# Side-chain preferences of an antibody Fv modelled against hemerythrin

Target, hemerythrin from Chromatiaceae: MPLLQWSDNLSVRIDSIDAEHKKLIAMINALHDAMRQQRSKAVQQRVINGLVSYTRIHFVNEERFFDQHGYPNAPAHKQEHAKFIFKVKAFQDDFERGKLTLSLDIMNFLSDWLNDHIKGSDQRYSDYLAAKGVISPGSCSESA

Starting Fv: VH: QVQLQQSGTELKKPGASVKISCKATGYTSTDYFMEWIKQRPGHGLEWIGEIDAEEGDTNYNENFKGKATFTANTSSNTVYMQLSSLTSEDSAVYYCARENYAGFLDYWGQGTLVTVSA VL: DIVMTQSQKFMSTSVGDRVSVTCKASQNIDNYLAWYQEKPGQSPKTLIYSATKRYSGVPDRFTGSASGTDFTLTITNVQSEDLAEYFCQQYFLETITFGGGTKLEIK

Predicted starting complex, target first:
Amino acid sequence: MPLLQWSDNLSVRIDSIDAEHKKLIAMINALHDAMRQQRSKAVQQRVINGLVSYTRIHFVNEERFFDQHGYPNAPAHKQEHAKFIFKVKAFQDDFERGKLTLSLDIMNFLSDWLNDHIKGSDQRYSDYLAAKGVISPGSCSESA
Amino acid sequence: QVQLQQSGTELKKPGASVKISCKATGYTSTDYFMEWIKQRPGHGLEWIGEIDAEEGDTNYNENFKGKATFTANTSSNTVYMQLSSLTSEDSAVYYCARENYAGFLDYWGQGTLVTVSA
Amino acid sequence: DIVMTQSQKFMSTSVGDRVSVTCKASQNIDNYLAWYQEKPGQSPKTLIYSATKRYSGVPDRFTGSASGTDFTLTITNVQSEDLAEYFCQQYFLETITFGGGTKLEIK
Repeated sequence: MPLLQWSDNLSVRIDSIDAEHKKLIAMINALHDAMRQQRSKAVQQRVINGLVSYTRIHFVNEERFFDQHGYPNAPAHKQEHAKFIFKVKAFQDDFERGKLTLSLDIMNFLSDWLNDHIKGSDQRYSDYLAAKGVISPGSCSESA
Repeated sequence: QVQLQQSGTELKKPGASVKISCKATGYTSTDYFMEWIKQRPGHGLEWIGEIDAEEGDTNYNENFKGKATFTANTSSNTVYMQLSSLTSEDSAVYYCARENYAGFLDYWGQGTLVTVSA
Repeated sequence: DIVMTQSQKFMSTSVGDRVSVTCKASQNIDNYLAWYQEKPGQSPKTLIYSATKRYSGVPDRFTGSASGTDFTLTITNVQSEDLAEYFCQQYFLETITFGGGTKLEIK
């Protein structure tokens, strides 16, 4: 059973960003599967590395999009990204050194953070772009 | 001291197969992927694929599927690459290399020359 | 697929010079870039990882830099033992591809 599932309420109405979010969800689920299956340290490290590297690129892509459109809350959003990157990088380093192992607490943190970030901060910039006419407002009940 | 020791030079005829060994010493080989790299003069370095020696899990470059097969013997800290249906295009130096936890290749074997000629 | 392009296949320089070997990625790979040195008759050795960090034991005359998808290995005060082929390699997203290599000749 996947730890986190895509649903249409996670859409930010930007096809390229939705695709990146789906990839992040898949990578979190792959890491969860690797933990549950007790895969080798090499395999677990590989999946952790991929998740960290893809997250960094995804945040760069989102932040470029904020800057191109003058998003007023970009600084706060970027700080949220930086704090997450710092945390996952610290986890990556500790796992490499044998100071930590994967746990349900870590997996729930990653899953909960991504879900809450997409539903919160990412929706706020999506609503901003819809109000500017950059993207469609969508048909959902969102009052933004 | 990390060392990757490969088997020696191979001279083969077209259509034959060859099996190259890579013995790891100085670290716990089951904690790392081992990569296989092909080098022909003028063609640079080509990634063939990789093996996790602990689980036998493998990934292959699409261009080498059906050509290369990886196996491992964890009790001897040795991984193997078999090349099948050899042609002159398989004449190359073949390296094993360890992927470290950061994802780059930190230790390389000495290389194994394979020559395929009629 | 992430293609790594080293546009210069051959370069010639003199002892004491400064030379730059370039490598371009076909997409954003962040800093997941390594440089390797292959001297004649020897296997490759790691010079640079994470685009800019020197591997243990590498002289500080080797430096890596990056600008977007353009990566540069700079060798200052070139020595005769720097005669080698230099390869870049990306390791983004659990993938591995190499640049085509640049052979450095020392006059």

The site is a mostly helical surface with an adjoining loop. VH covers loop residues R39 and S40 and surrounds target R46 with VH F33, E35, E50 and E99, while VL lies farther along the helix, around target S53, R56 and I57. Binder residues are marked VH or VL, unmarked residues belong to the target, and numbering is sequential along each chain. All structures and outcomes are computed predictions, with no affinity measurement behind them. Each candidate is compared with the parent sequence, meaning the best design up to that point.

## 1. VH A102→K

The CDR-H3 edit VH A102→K leaves the ranking essentially unchanged and is not kept. Alanine only grazes N49, and the longer lysine brushes N49 and D93 without forming a salt bridge. Nearby, VH D31 replaces VH Y101 in packing against K41.

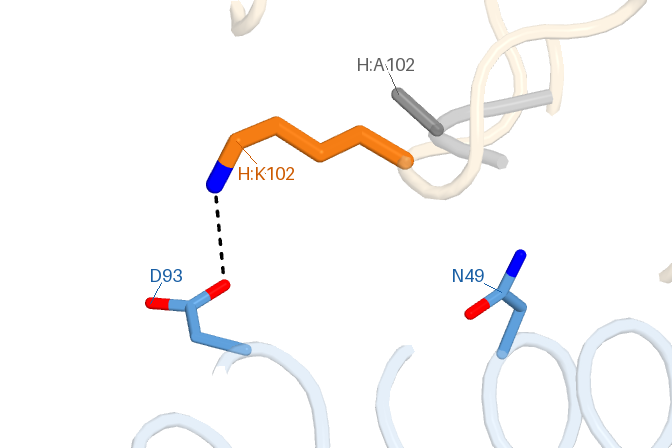
VH A102→K, with the old side chain in gray, the new one in orange, and target N49 and D93 in blue. Only one of the repeated predictions is pictured each time, with dashes for its possible hydrogen bonds; only those that persist from model to model count as bonds in the text.

## 2. VH D31→W

VH D31→W brings a large predicted loss and is discarded. The CDR-H1 aspartate lies at the fringe of K41 and A42, whereas the tryptophan candidate cannot be placed reliably on the target. The indole may be too bulky for this edge, or the lost charge may matter.

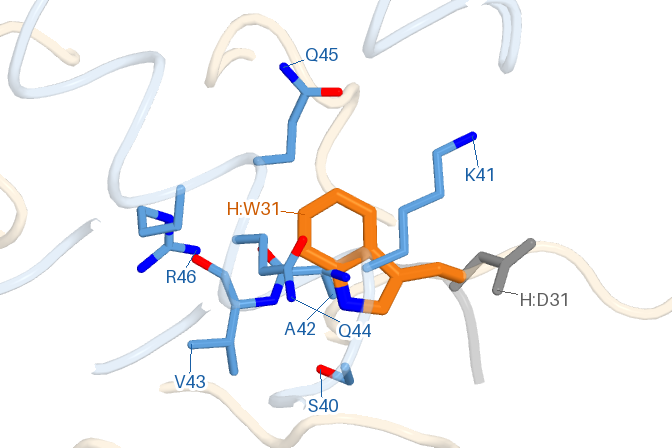
VH D31→W laid onto the parent pose, beside target residues S40 to R46.

## 3. VL Y91→L

With VL Y91→L, the modelled interaction gets stronger, and the candidate becomes the parent sequence. Neither residue at this CDR-L3 position contacts the target consistently. Elsewhere, VL D30 gains packing and a hydrogen bond with S53, while VH Y101 loses its packing against K41 and VL L93 against Y54. The benefit is presumably indirect, with the smaller leucine perhaps letting neighbouring loops settle differently.

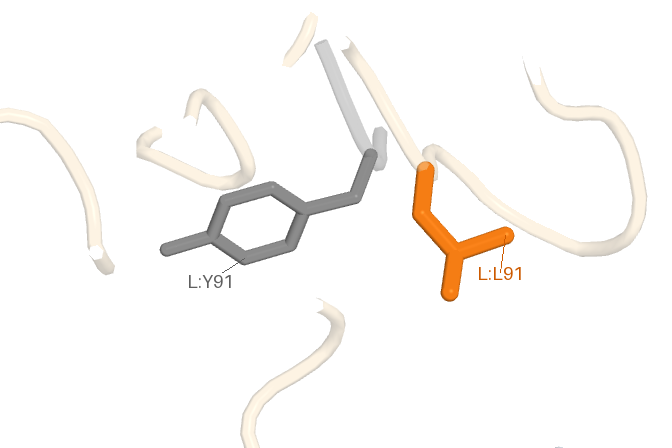
VL Y91→L, with no target residue near enough to be drawn.

## 4. VH F33→Y

The candidate carrying VH F33→Y ranks level with the parent sequence, so phenylalanine stays. Either ring rests against A42, V43 and R46 from CDR-H1, and the added hydroxyl finds no target partner. VH Y101 regains its packing with K41, while VL Y32 loses a hydrogen bond to S53.

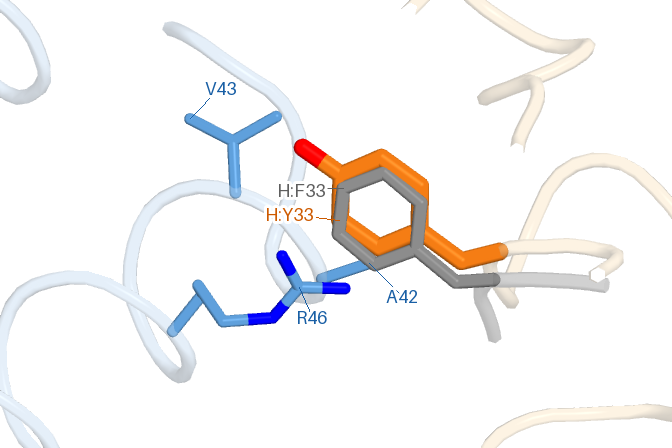
VH F33→Y with target A42, V43 and R46.

## 5. VH A102→K

Made on the parent sequence containing VL L91, VH A102→K gives a predicted gain and is carried forward. Alanine has no persistent target contact here, but lysine forms a salt bridge with E96. This charge pairing plausibly outweighs the loss of the VL Y32 hydrogen bond to S53. The contrast with candidate 1 suggests that an edit's value can depend on the surrounding sequence.

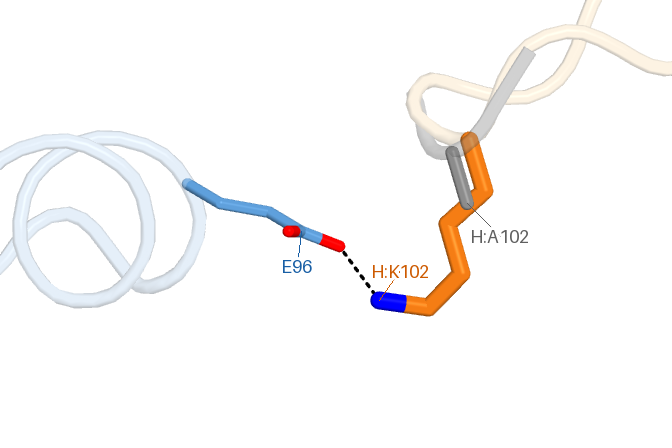
VH A102→K with target E96.

## 6. VH E55→D

VH E55→D makes no appreciable predicted difference and is not adopted. In CDR-H2, glutamate lies against R39 and S40, pairs with the charge of R39 and hydrogen-bonds to the S40 backbone. The shorter aspartate keeps only the salt bridge, and VH Y101 loses its packing with Q45. The forfeited contacts appear to contribute little.

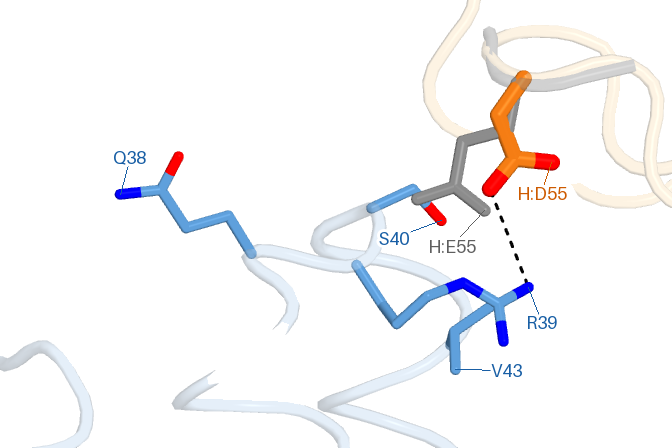
VH E55→D with target Q38, R39, S40 and V43.

## 7. VL D30→Y

The modelled interaction gets much weaker with VL D30→Y, and aspartate is retained. This CDR-L1 residue sits against S53, hydrogen-bonds to it and forms a salt bridge with R56. No dependable binding geometry emerges with tyrosine. A large neutral ring cannot replace the charge pair and may also crowd the helix.

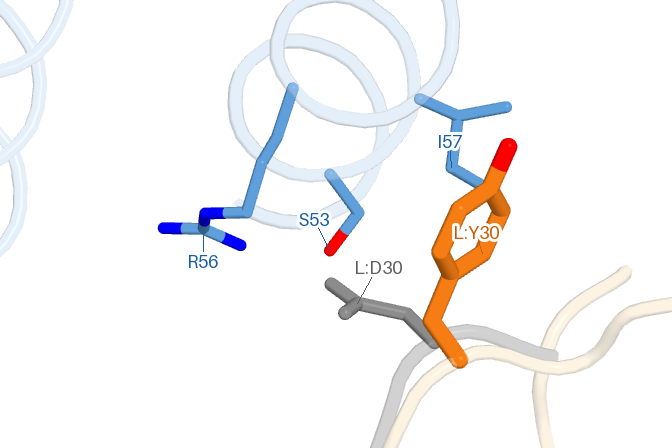
VL D30→Y laid onto the parent pose, with target S53, R56 and I57.

## 8. VL N28→H

VL N28→H is expected to hurt binding and is set aside. Asparagine and histidine both lean on I57 from CDR-L1, so the contacts do not explain the loss.

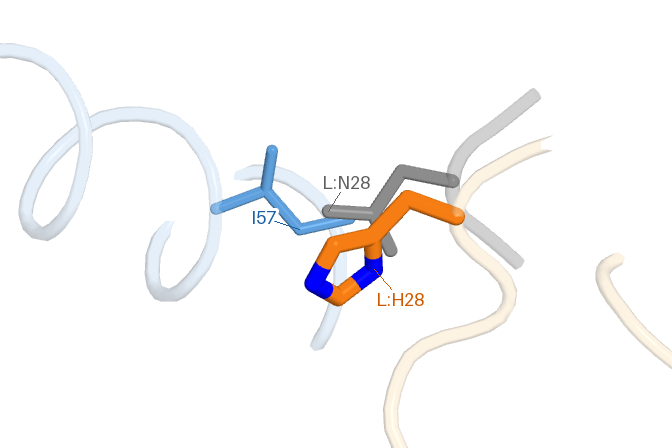
VL N28→H with target I57.

## 9. VH E50→H

After VH E50→H, the ranking holds steady, and the parent sequence stands. The CDR-H2 glutamate forms a salt bridge with R46, which histidine only skims, and VH K102 gains packing against E96. VH E35 and E99 also pair with R46 and may make this acid dispensable.

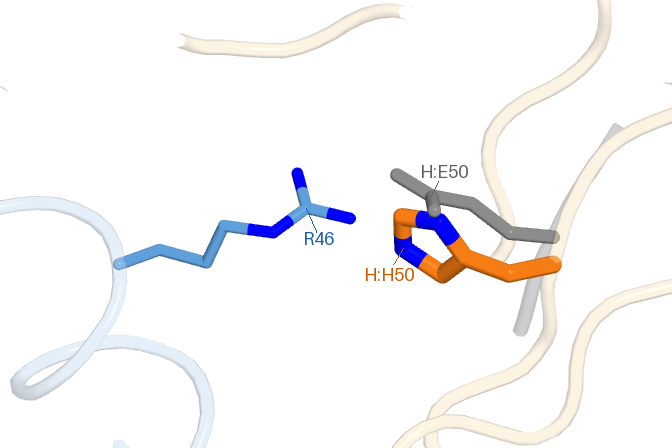
VH E50→H with target R46.

## 10. VH E55→W

VH E55→W is predicted to be neutral and is not taken further. Tryptophan stays against S40 but gives up glutamate's contacts with R39 and its hydrogen bond to the S40 backbone, while VL Y32 picks up packing with N49. Even the charge at VH 55 thus seems optional, possibly because VH D57 also pairs with R39.

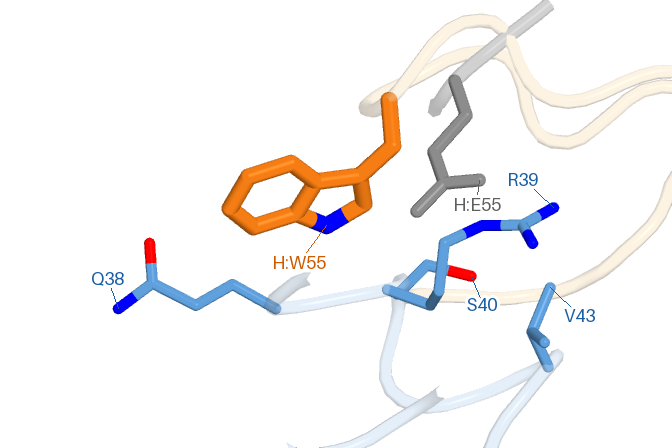
VH E55→W with target Q38, R39, S40 and V43.

## 11. VL N28→L

Neither a predicted gain nor a loss follows VL N28→L, so asparagine remains. Leucine meets I57 as asparagine does, and VH K102 comes near the like charge of K89. A hydrophobic partner for I57 offers no evident net advantage.

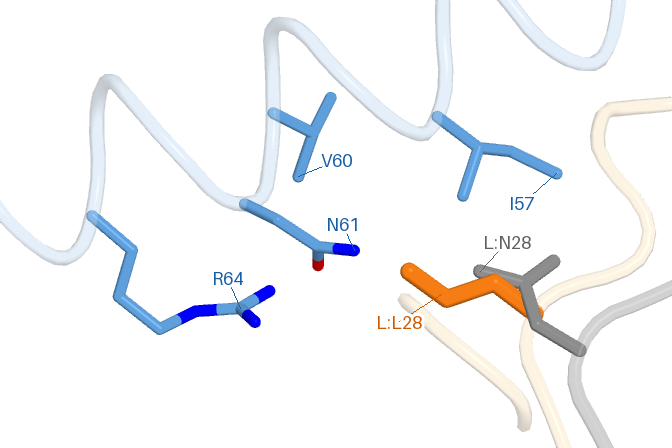
VL N28→L with target I57, V60, N61 and R64.

## 12. VL Y32→V

VL Y32→V ranks higher and enters the parent sequence. The CDR-L1 tyrosine rests on S53, which valine scarcely reaches. VL D30 gains packing against I57, while the salt bridge between VH K102 and E96 disappears. Removing the ring may let the loop seat VL D30 more favourably on the helix.

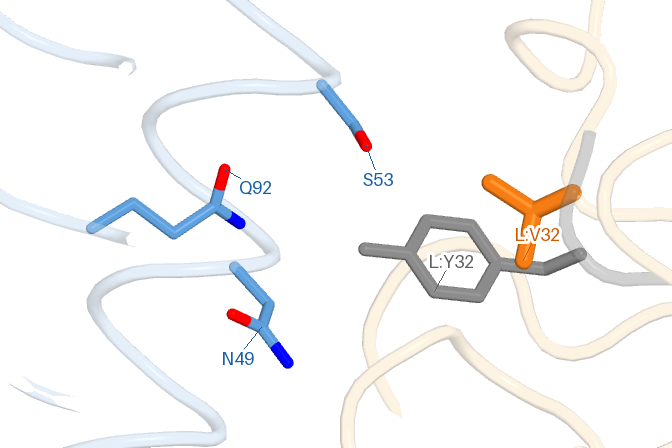
VL Y32→V with target N49, S53 and Q92.

## 13. VL N28→D

The modelled interaction is about as strong with VL N28→D, which is not retained. Aspartate, similar in size to asparagine, preserves the contact with I57 but forms no salt bridge of its own. VH K102 pairs with E96 again, without lifting the ranking.

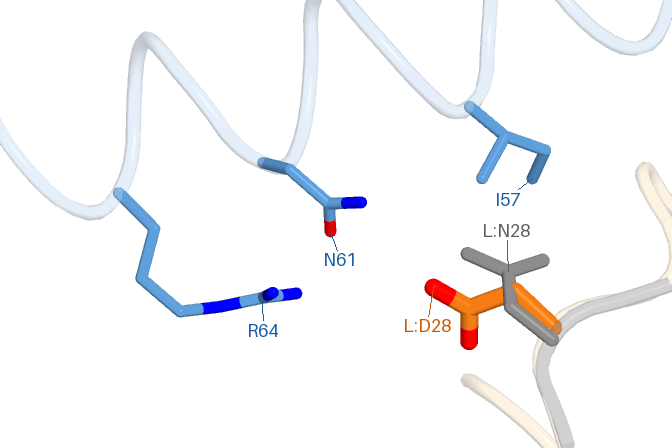
VL N28→D with target I57, N61 and R64.

## 14. VH Y101→S

VH Y101→S ranks alongside the parent sequence, which keeps its tyrosine. Serine maintains the packing against Q45 and E96 and the backbone hydrogen bond to N49, and adds a hydrogen bond to E96. The aromatic ring appears unnecessary at this CDR-H3 position, perhaps because the main chain supplies part of the contact.

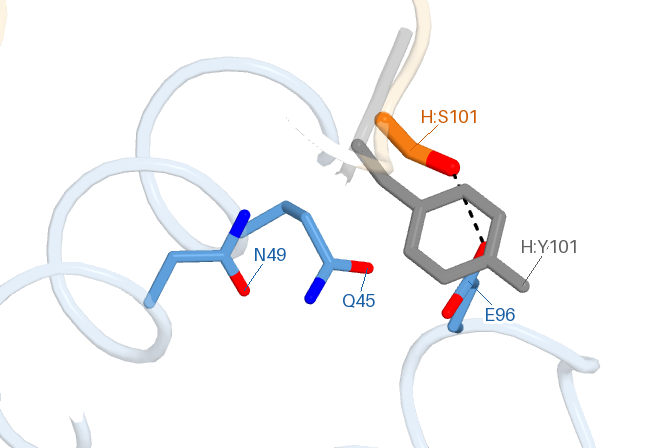
VH Y101→S with target Q45, N49 and E96.

## 15. VH E99→Y

VH E99→Y is expected to hurt severely and is rejected. The CDR-H3 glutamate forms a salt bridge with R46; with tyrosine, the placement of the Fv becomes uncertain. Lost charge, added bulk beside the arginine, or both could be responsible. Comparison with candidate 9 suggests that the acids around R46 are not equivalent, although the replacements differ.

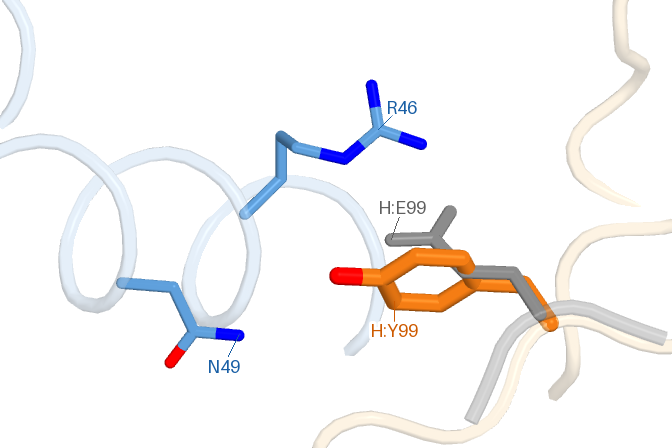
VH E99→Y laid onto the parent pose, with target R46 and N49.

## 16. VH D31→E

Predicted binding is much the same with VH D31→E, and the edit is left out. Aspartate makes glancing contact with K41 and A42, and glutamate with A42 alone, while the salt bridge from VH K102 to E96 returns. Tolerance of glutamate but not tryptophan fits a preference for either negative charge or modest size.

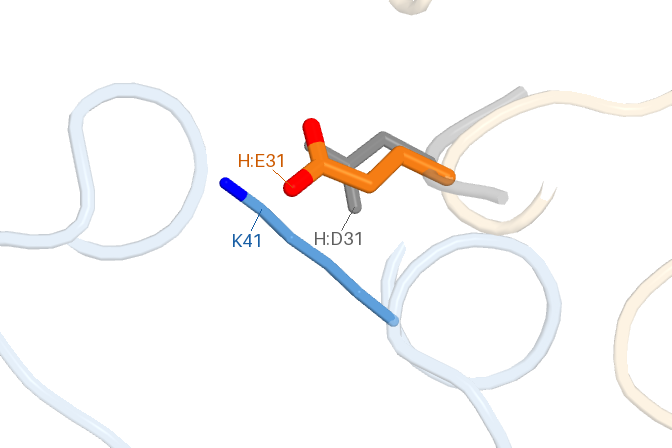
VH D31→E with target K41.

## The resulting design and the preferences of the site

The best design is candidate 12, which combines VL Y91→L, VH A102→K and VL Y32→V. It ranks far above the starting Fv, and its interface is predicted with moderate confidence.

Final Fv: VH: QVQLQQSGTELKKPGASVKISCKATGYTSTDYFMEWIKQRPGHGLEWIGEIDAEEGDTNYNENFKGKATFTANTSSNTVYMQLSSLTSEDSAVYYCARENYKGFLDYWGQGTLVTVSA VL: DIVMTQSQKFMSTSVGDRVSVTCKASQNIDNVLAWYQEKPGQSPKTLIYSATKRYSGVPDRFTGSASGTDFTLTITNVQSEDLAEYFCQQLFLETITFGGGTKLEIK

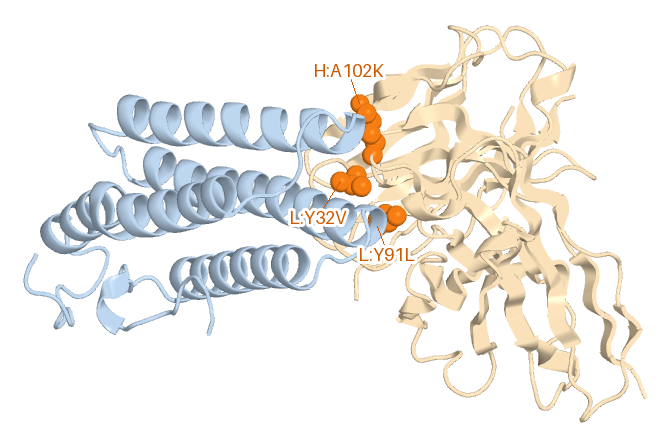
The final complex, with the target in pale blue, the binder in pale orange, and side chains that differ from the start as orange spheres.

The predictions favour an acidic binder surface facing the target's arginines: VH E35, E50 and E99 at R46, VH E55 and D57 at R39, and VL D30 at R56. VH F33, where tyrosine serves equally well, and VL F92 supply aromatic packing along the helix, and VH D52 hydrogen-bonds to S40. The roles of VH E35, D52 and D57 and of VL F92 rest on modelled contacts alone.

Smaller aliphatic residues are preferred to tyrosine at VL 32 and 91, apparently through effects on their neighbours. Lysine is favoured at VH 102 once VL L91 is present, although its salt bridge is absent from the final model. There is latitude at VH 50, 55 and 101, and VL 28 accepts asparagine, aspartate or leucine but fares worse with histidine. Above all, the predictions favour keeping the acids at VH 31, VH 99 and VL 30, and avoiding large aromatic side chains in their place.